Interviewer: The target is a flavin reductase family protein from an unclassified Quinella, possibly just one domain of it: MKREINPFDYAGEIFRALPGGILLTSEAEDCVNAMTIGWGTVGIEWGVPIFAAYVRTNRFTYELIERTGEFTVCAPIGEPSVDVRKAIALCGSKSGRDMDKIAKAGLHVVEAEIVRPPAIKELPLTFECRVVFTQEQPVKEISSRLAKKFYPASGEHSAPHVAYYGEILKAYIIED

The starting design is a 71-residue minibinder: MTEEEIKSAVSEIIAGYKEYEIDSASFLTGLIEYFVDDNGVDEEEIAYVLEVIERSDLSDEEKESVRKAFQ

Backbone model:
């Protein structure tokens, strides 16, 4: 069951959850992926509620969102259980190109109301998002201190992030 | 797994964790918990896991988080 909420009433919950990791789902051509995110922005732009997701251009999620322009954000409420913590760790440490992370993590998808990518039962705080604006974040425009930390010259972390500004079309808590 | 295999694996997890965008005790603890379950590390072998954690350059908060998960 889905209890509809106002996303602004839960922006603080998202902000508190992000440092421990939350899940972003994406889907294209019946391929569903869950990726752990630790960064995100919740706010208002263009008069609508926005979740801005940041995705490196070398991530599988990047390919999926480029194709469909939709994603969900799935967060625990309060302290995550051991099982949720392990699922977040798996989805943050393995590529979805090589495995079905949702199944391996013991997670259960729930059909979304508006967008194609699913919600996740075990991370019940859900924002269904559709991209309304995409912005590349050139590394040269990032402060030197942060650029050195997050964008080394080579390796898998050399890829910049793209900001996907997702309009929050539906927000709810999945309840039994 | 042998003692040496466990300690090597935990050291690699810590090194990889420091490269992740998520820099939190909760995420690190989840990585260790997943490793322990996925590899069937038994109760007696947890001591090897904790030895590597405690001797690492992780923060006191990170060490405490992992320590509490296996108490």
């Amino acid at each position: 069951m889905k209890r509809e909420i106002n996303p602004f009433d839960y922006a603080g919950e998202i902000f508190r959850a992000l440092p421990g990791g939350i899940l972003l789902t994406s889907e294209a051509e019946d391929c569903v992926n869950a990726m752990t995110i630790g960064w995100g922005t919740v706010g208002i732009e263009w008069g609508v509620p926005i979740f801005a997701a940041y995705v490196r251009t070398n991530r599988f999620t990047y390919e999926l969102i480029e194709r469909t322009g939709e994603f969900t954000v799935c967060a625990p409420i309060g302290e995550p259980s051991v099982d949720v913590r392990k699922a977040i760790a798996l989805c943050g440490s393995k590529s979805g190109r090589d495995m079905d992370k949702i199944a391996k993590a013991g997670l259960h998808v729930v059909e979304a109301e508006i967008v194609r990518p699913p919600a996740i039962k075990e991370l019940p705080l859900t924002f269904e998002c559709r991209v309304v604006f995409t912005q590349e974040q050139p590394v040269k425009e990032i402060s030197s201190r942060l650029a050195k930390k997050f964008y080394p010259a080579s390796g898998e972390h050399s890829a910049p992030h793209v900001a996907y500004y997702g309009e929050i079309l539906k927000a709810y808590i999945i309840e039994d | 797994m042998t003692e040496e295999e466990i300690k090597s694996a935990v050291s690699e997890i810590i090194a990889g964790y420091k490269e992740y965008e998520i820099d939190s005790a909760s995420f690190l603890t989840g990585l260790i918990e997943y490793f322990v379950d996925d590899n069937g590390v038994d109760e007696e072998e947890i001591a090897y896991v904790l030895e590597v954690i405690e001797r690492s350059d992780l923060s006191d908060e990170e060490k405490e988080s992992v320590r509490k998960a296996f108490q």

How does it sit on the target?

Designer: It uses a loop and its second helix. In the loop, Glu21 meets the target's Trp39, Arg56 and His161, Ile22 lies along the target's strand from Thr36 to Gly38, and Ser24 hydrogen-bonds to the backbone of the target's Pro19. From the helix, Phe27, Leu31 and Tyr34 rest on the target helix that carries Ile88, Ala89 and Leu90, while Glu33, Asp37 and Asp38 pair with the target's Arg85, Lys86 and Lys104. All these structures and binding effects are computed rather than measured, so they may be mistaken.

Interviewer: The first trial is I22P, in the loop. Does it strengthen or weaken the complex?

Designer: It is predicted to weaken it greatly. Isoleucine covers the target's Thr36, Ile37 and Gly38, whereas proline reaches only Gly38, and the binder shifts. Proline restricts the backbone, which the loop in this design may not accommodate.

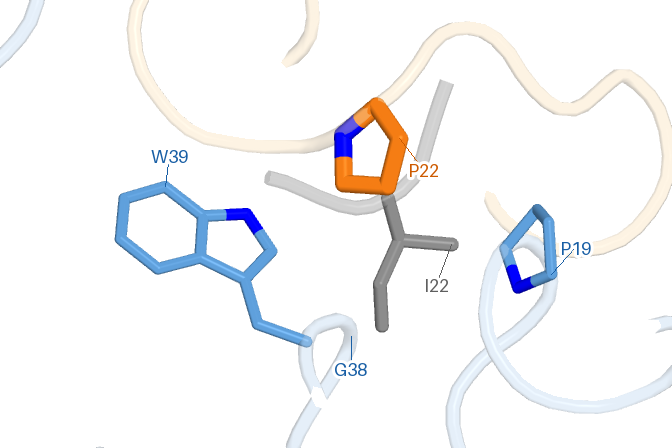
I22P near the target's Pro19, Gly38 and Trp39, with the old binder laid onto the new pose, the old side chain gray, the new one orange and target residues blue. Dashes in these pictures mark polar contacts in a single prediction; the description keeps to bonds found in a majority of the models.

Interviewer: Does E33D, in the second helix, undermine what the running best already does well?

Designer: Yes, badly, according to the prediction. Glu33 forms a salt bridge with the target's Arg85 and leans on its Lys86. With aspartate, the binder cannot be placed reliably. The charge is unchanged, so the shorter reach may be responsible, or aspartate's poorer fit in helices.

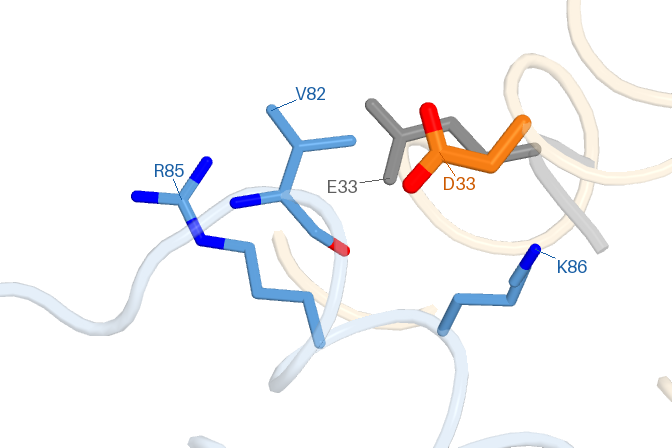
E33D beside the target's Val82, Arg85 and Lys86.

Interviewer: Is binding enhanced by the loop swap D23S?

Designer: No, predicted binding is essentially unaltered. Asp23 has no consistent contact with the target, and serine only grazes the target's Pro19. The starting design remains the running best.

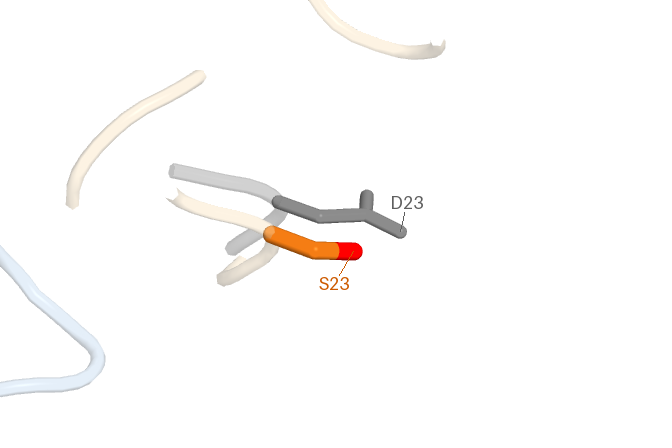
D23S, with no target residue close enough to be drawn.

Interviewer: Does E21Q, also in the loop, strengthen or weaken the complex?

Designer: It weakens the modelled complex severely. Glu21 rests on the target's Trp39, hydrogen-bonds to it through the backbone, and engages the target's His161 and Arg56. Glutamine leaves no dependable binding arrangement. It is nearly the same shape but neutral, which suggests that the negative charge matters.

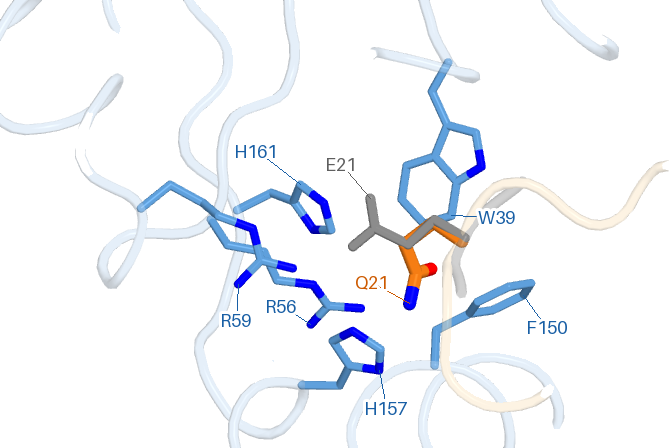
E21Q among the target's Trp39, Arg56, Arg59, Phe150, His157 and His161.

Interviewer: Does S26A, in the second helix, undermine the running best?

Designer: Yes, it lowers predicted binding. Ser26 brushes the target's Gly20, Pro80 and Arg85, and alanine brushes only Gly20 and Arg85. The binder's Glu21 settles against the target's His161, but its Phe27 loses the target's Ala89. Such small changes do not clearly explain the decline.

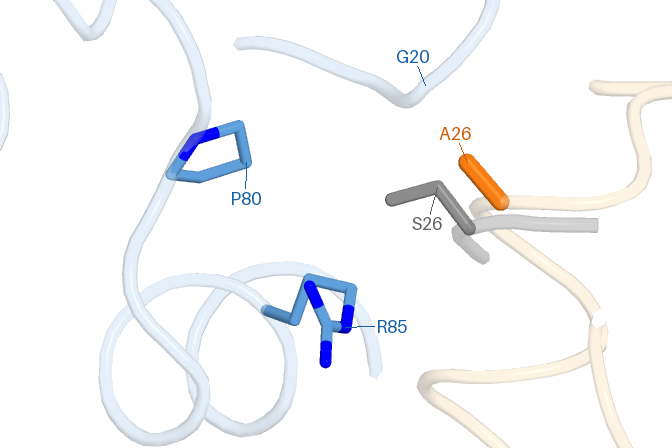
S26A near the target's Gly20, Pro80 and Arg85.

Interviewer: Is binding enhanced by D38Q, farther along that helix?

Designer: No, it is expected to be sharply diminished. Asp38 makes a salt bridge with the target's Lys104, which neutral glutamine cannot do, and the binder's placement becomes uncertain. An acid probably suits this lysine-rich edge of the target.

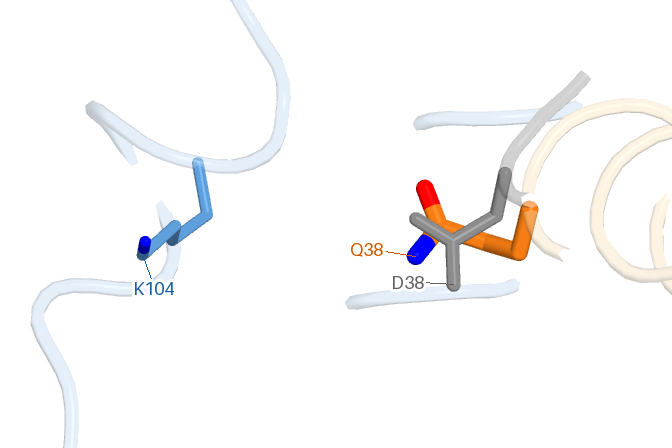
D38Q beside the target's Lys104.

Interviewer: Does the loop swap E21K strengthen or weaken the complex?

Designer: The prediction is a far weaker complex. Glutamate's contacts with the target's Trp39, Arg56 and His161 give way to no reliable arrangement at all. Lysine may be repelled by the arginine, but since glutamine also fares badly, losing the acid could be enough.

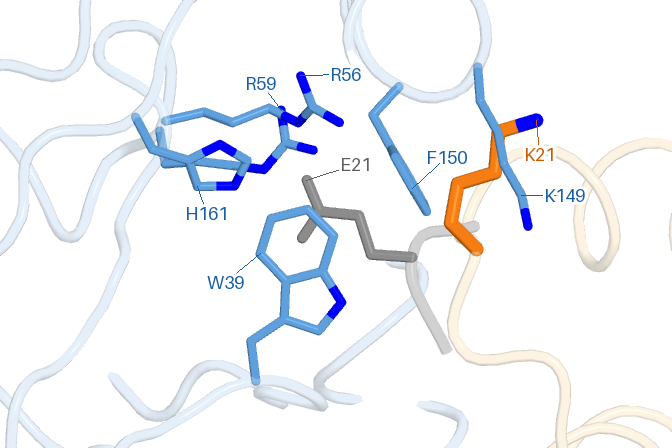
E21K among the target's Trp39, Arg56, Arg59, Lys149, Phe150 and His161.

Interviewer: Does Y20S, next door in the loop, undermine the running best?

Designer: No, it builds on it, with better predicted binding. Tyr20 lies against the target's Ser93, while serine merely skims the target's Phe150. No strong new contact accounts for the gain, though shedding a bulky ring might let the loop settle more easily. This variant becomes the running best.

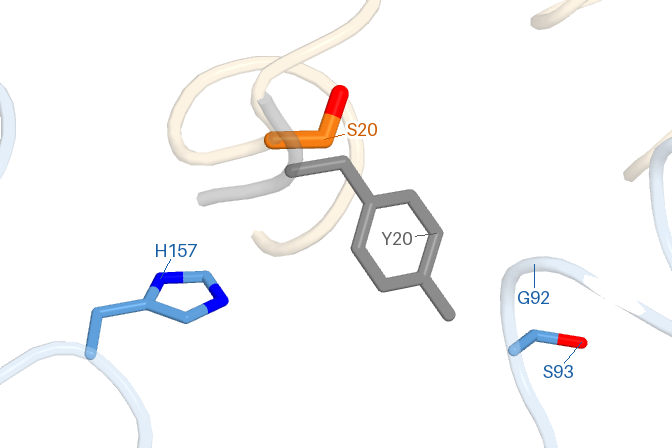
Y20S near the target's Gly92, Ser93 and His157.

Interviewer: With Ser20 now in the binder, is binding enhanced by S26A?

Designer: No, it is greatly diminished in the prediction. Ser26 only lightly touches the target's Pro80 and Arg85, yet alanine leaves the binder without a trustworthy placement. Removing the hydroxyl is unfavorable in both backgrounds, so it may help shape the binder where loop meets helix. The target contacts do not show why.

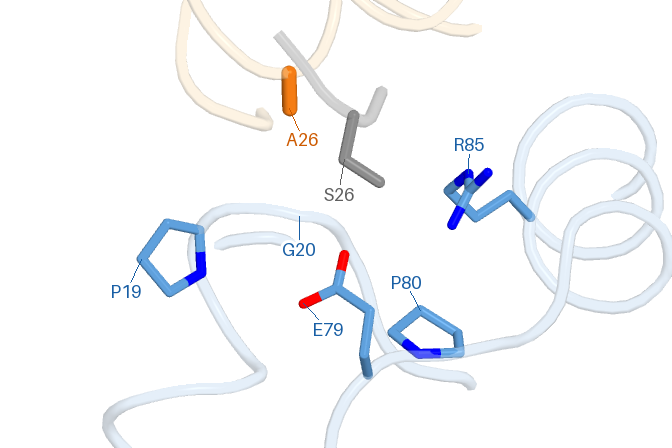
S26A near the target's Pro19, Gly20, Glu79, Pro80 and Arg85.

Interviewer: Does S24G, in the loop, strengthen or weaken the complex?

Designer: It weakens the computed complex a great deal. Ser24 hydrogen-bonds to the backbone of the target's Pro19, and glycine holds no lasting contact. The binder moves, its Lys18 reaching the target's His157 and its Glu19 the target's Arg59 and Lys94. Meanwhile its Ile22, Phe27 and Thr29 leave the target's Gly38, Ile88 and Arg85, respectively. The serine seems to pin the loop in place.

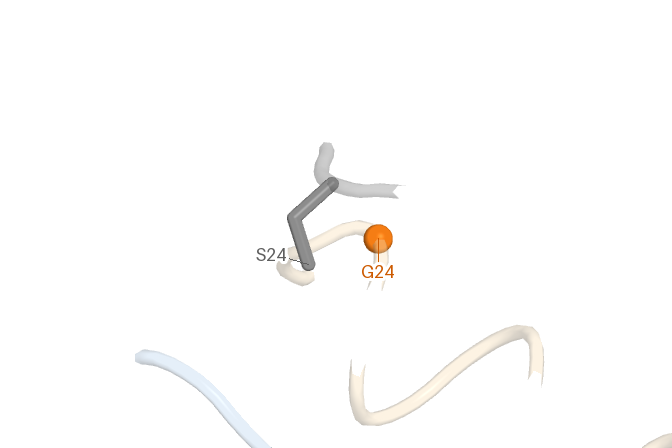
S24G, with the old binder laid onto the new pose and no target residue close enough to be drawn.

Interviewer: Does K7D, in the first helix, undermine the running best?

Designer: Yes, the predicted loss is large, although neither residue keeps contact with the target. The binder shifts, bringing its Lys18 to the target's His157 and its Ser20 to the target's Thr36 and Gly38. Its Ile22, Ser24 and Phe27 lose their holds on the target's Gly38, Pro19 and Ile88. The effect looks indirect, perhaps from reversing a charge in an already acidic binder.

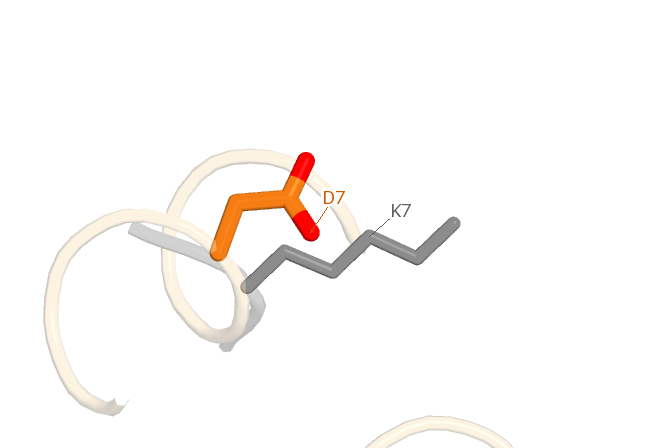
K7D, with the old binder laid onto the new pose and no target residue close enough to be drawn.

Interviewer: Is binding enhanced by F27Y, in the second helix?

Designer: Yes, predicted binding is enhanced. Both rings lie on the target's Ile88 and Ala89, and the binder's Glu19 gains a backbone hydrogen bond to the target's His157. Tyrosine keeps the aromatic surface that suits this nonpolar patch, but no bond from its hydroxyl explains the gain. F27Y joins Y20S in the running best.

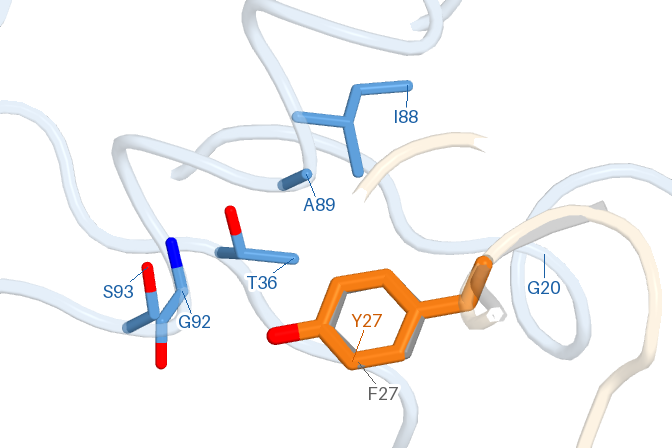
F27Y among the target's Gly20, Thr36, Ile88, Ala89, Gly92 and Ser93.

Interviewer: Does T29Y, in the same helix, strengthen or weaken the complex?

Designer: It is expected to weaken it substantially. Thr29 sits against the target's Arg85, and tyrosine keeps that contact and adds a hydrogen bond. The binder's Glu21 also closes on the target's His161, but its Tyr27 comes off the target's Ala89. The larger ring may disturb how the helix sits, at a cost the new bond cannot repay.

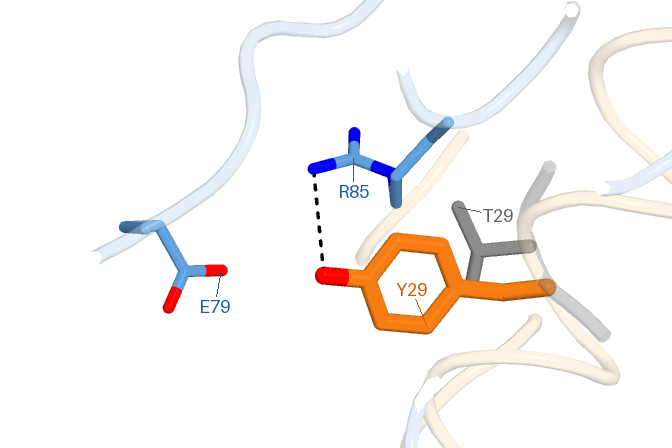
T29Y beside the target's Glu79 and Arg85.

Interviewer: Does Y34F, also in that helix, undermine the running best?

Designer: No, it keeps pace in the prediction. Either ring rests on the target's Lys86 and Leu90, so the hydroxyl appears dispensable. The running best keeps tyrosine.

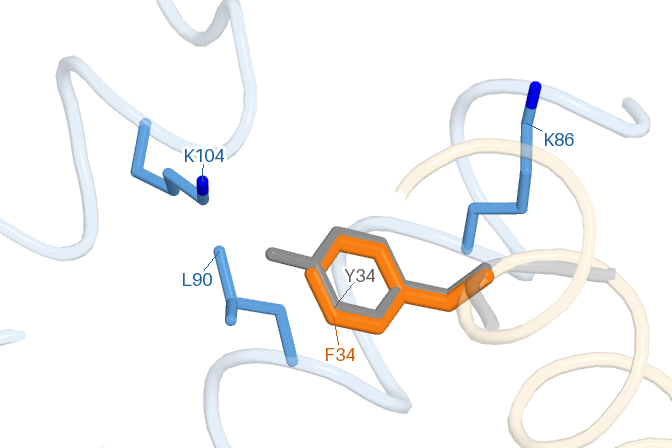
Y34F near the target's Lys86, Leu90 and Lys104.

Interviewer: Is binding enhanced by S11N, in the first helix?

Designer: No, modelled binding is about the same. Neither polar side chain engages the target consistently, and the swap is not carried forward.

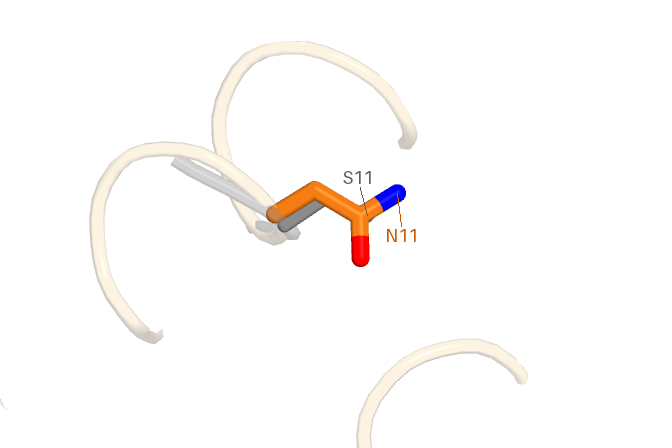
S11N, with no target residue close enough to be drawn.

Interviewer: With Ser20 and Tyr27 in the binder, does I22P strengthen or weaken the complex?

Designer: It is predicted to strengthen it, and it enters the running best. Isoleucine here touches the target's Gly20, Thr36 and Gly38, while proline sits on the target's Gly21 and Gly38. The binder's Glu21 now rests on the target's Gly38 and hydrogen-bonds to its backbone, and the binder's Asp23 makes a backbone-to-backbone hydrogen bond with the target's Pro19. In exchange, the binder's Glu19, Glu21 and Tyr27 give up the target's His157, Arg56 and Ala89, respectively.

The same swap fares badly in the starting design, so proline's stiffness seems useful only in the right surroundings. The trials do not separate whether Ser20, Tyr27 or both make the difference.

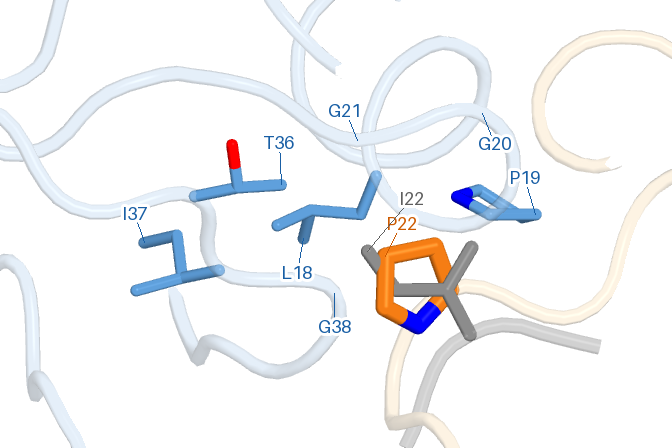
I22P among the target's Leu18, Pro19, Gly20, Gly21, Thr36, Ile37 and Gly38.

Interviewer: Does D38E, in the second helix, undermine the running best?

Designer: No, predicted binding holds level, and aspartate stays. By now Asp38 only grazes the target's Lys104, as does glutamate. With the charge preserved, the extra length seems unimportant.

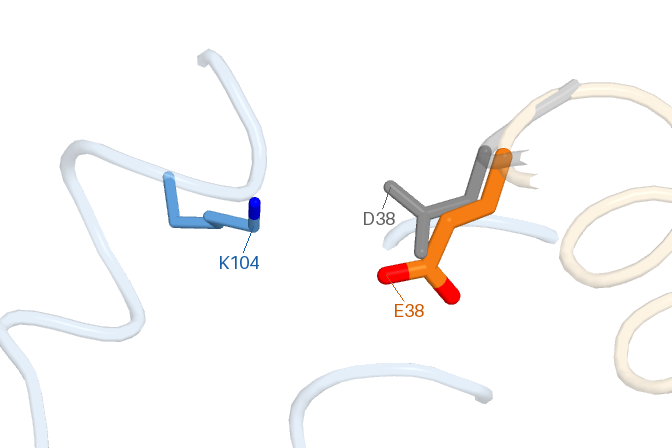
D38E beside the target's Lys104.

Interviewer: With Pro22 beside it in the loop, is binding enhanced by D23S?

Designer: Yes, the prediction improves, and the swap is kept. Aspartate and serine make the same backbone-to-backbone hydrogen bond with the target's Pro19, so that contact does not explain it. The swap is neutral in the starting design. Perhaps a small, uncharged side chain helps only once the loop lies against the target's backbone.

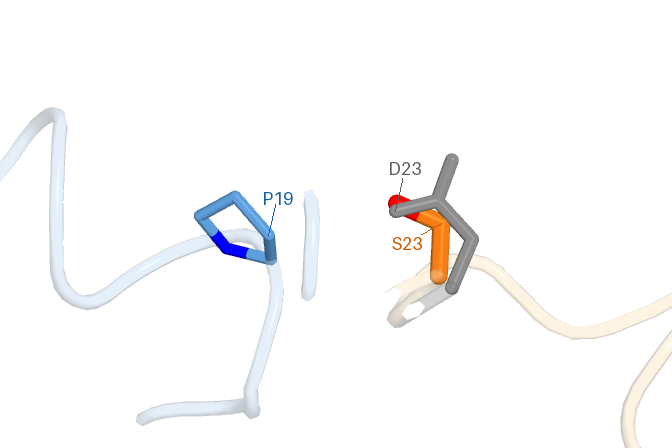
D23S beside the target's Pro19.

Interviewer: Which design is best overall?

Designer: The one carrying Y20S, I22P, D23S and F27Y, which has a confidently modelled interface and is predicted to bind far better than the start. Its sequence is: MTEEEIKSAVSEIIAGYKESEPSSASYLTGLIEYFVDDNGVDEEEIAYVLEVIERSDLSDEEKESVRKAFQ

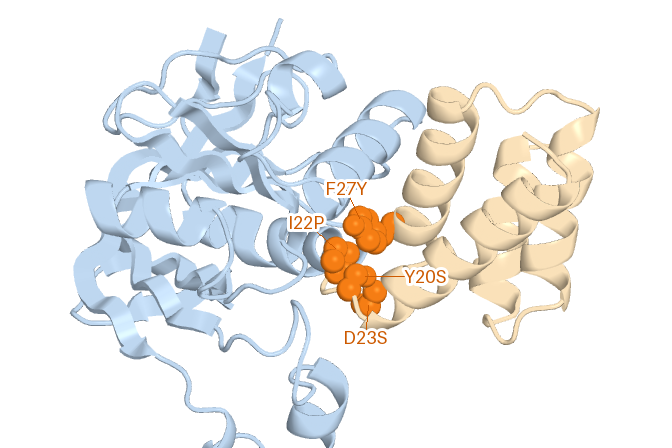
The whole final complex, with the target pale blue, the binder pale orange and side chains that differ from the start shown as orange spheres.

Interviewer: What does this target want from a binder?

Designer: The predictions favor a compact loop that hydrogen-bonds to the target's backbone around Pro19, Gly20, Gly38 and Trp39. In the binder, that means glutamate at 21, which also reaches the target's His161, and serine at 24. Serine is preferred to tyrosine at 20. Proline at 22 and serine at 23 help too, but only alongside the earlier swaps.

On the binder's second helix, they favor tyrosine at 27 over the target's Gly20 and Ile88, and either tyrosine or phenylalanine at 34 over the target's Lys86 and Leu90. The binder's Leu31 and Asp37 meet the target's Ala89 and Lys86, though neither is varied here. The target's positive charges appear to call for glutamate at binder position 33 and either acid at 38.

The predictions argue against removing the binder's negative charge at 21 or 38, shortening its Glu33, stripping the hydroxyl from its Ser24 or Ser26, putting a bulky tyrosine at 29, or turning its Lys7 into aspartate, even though that position has no steady contact with the target.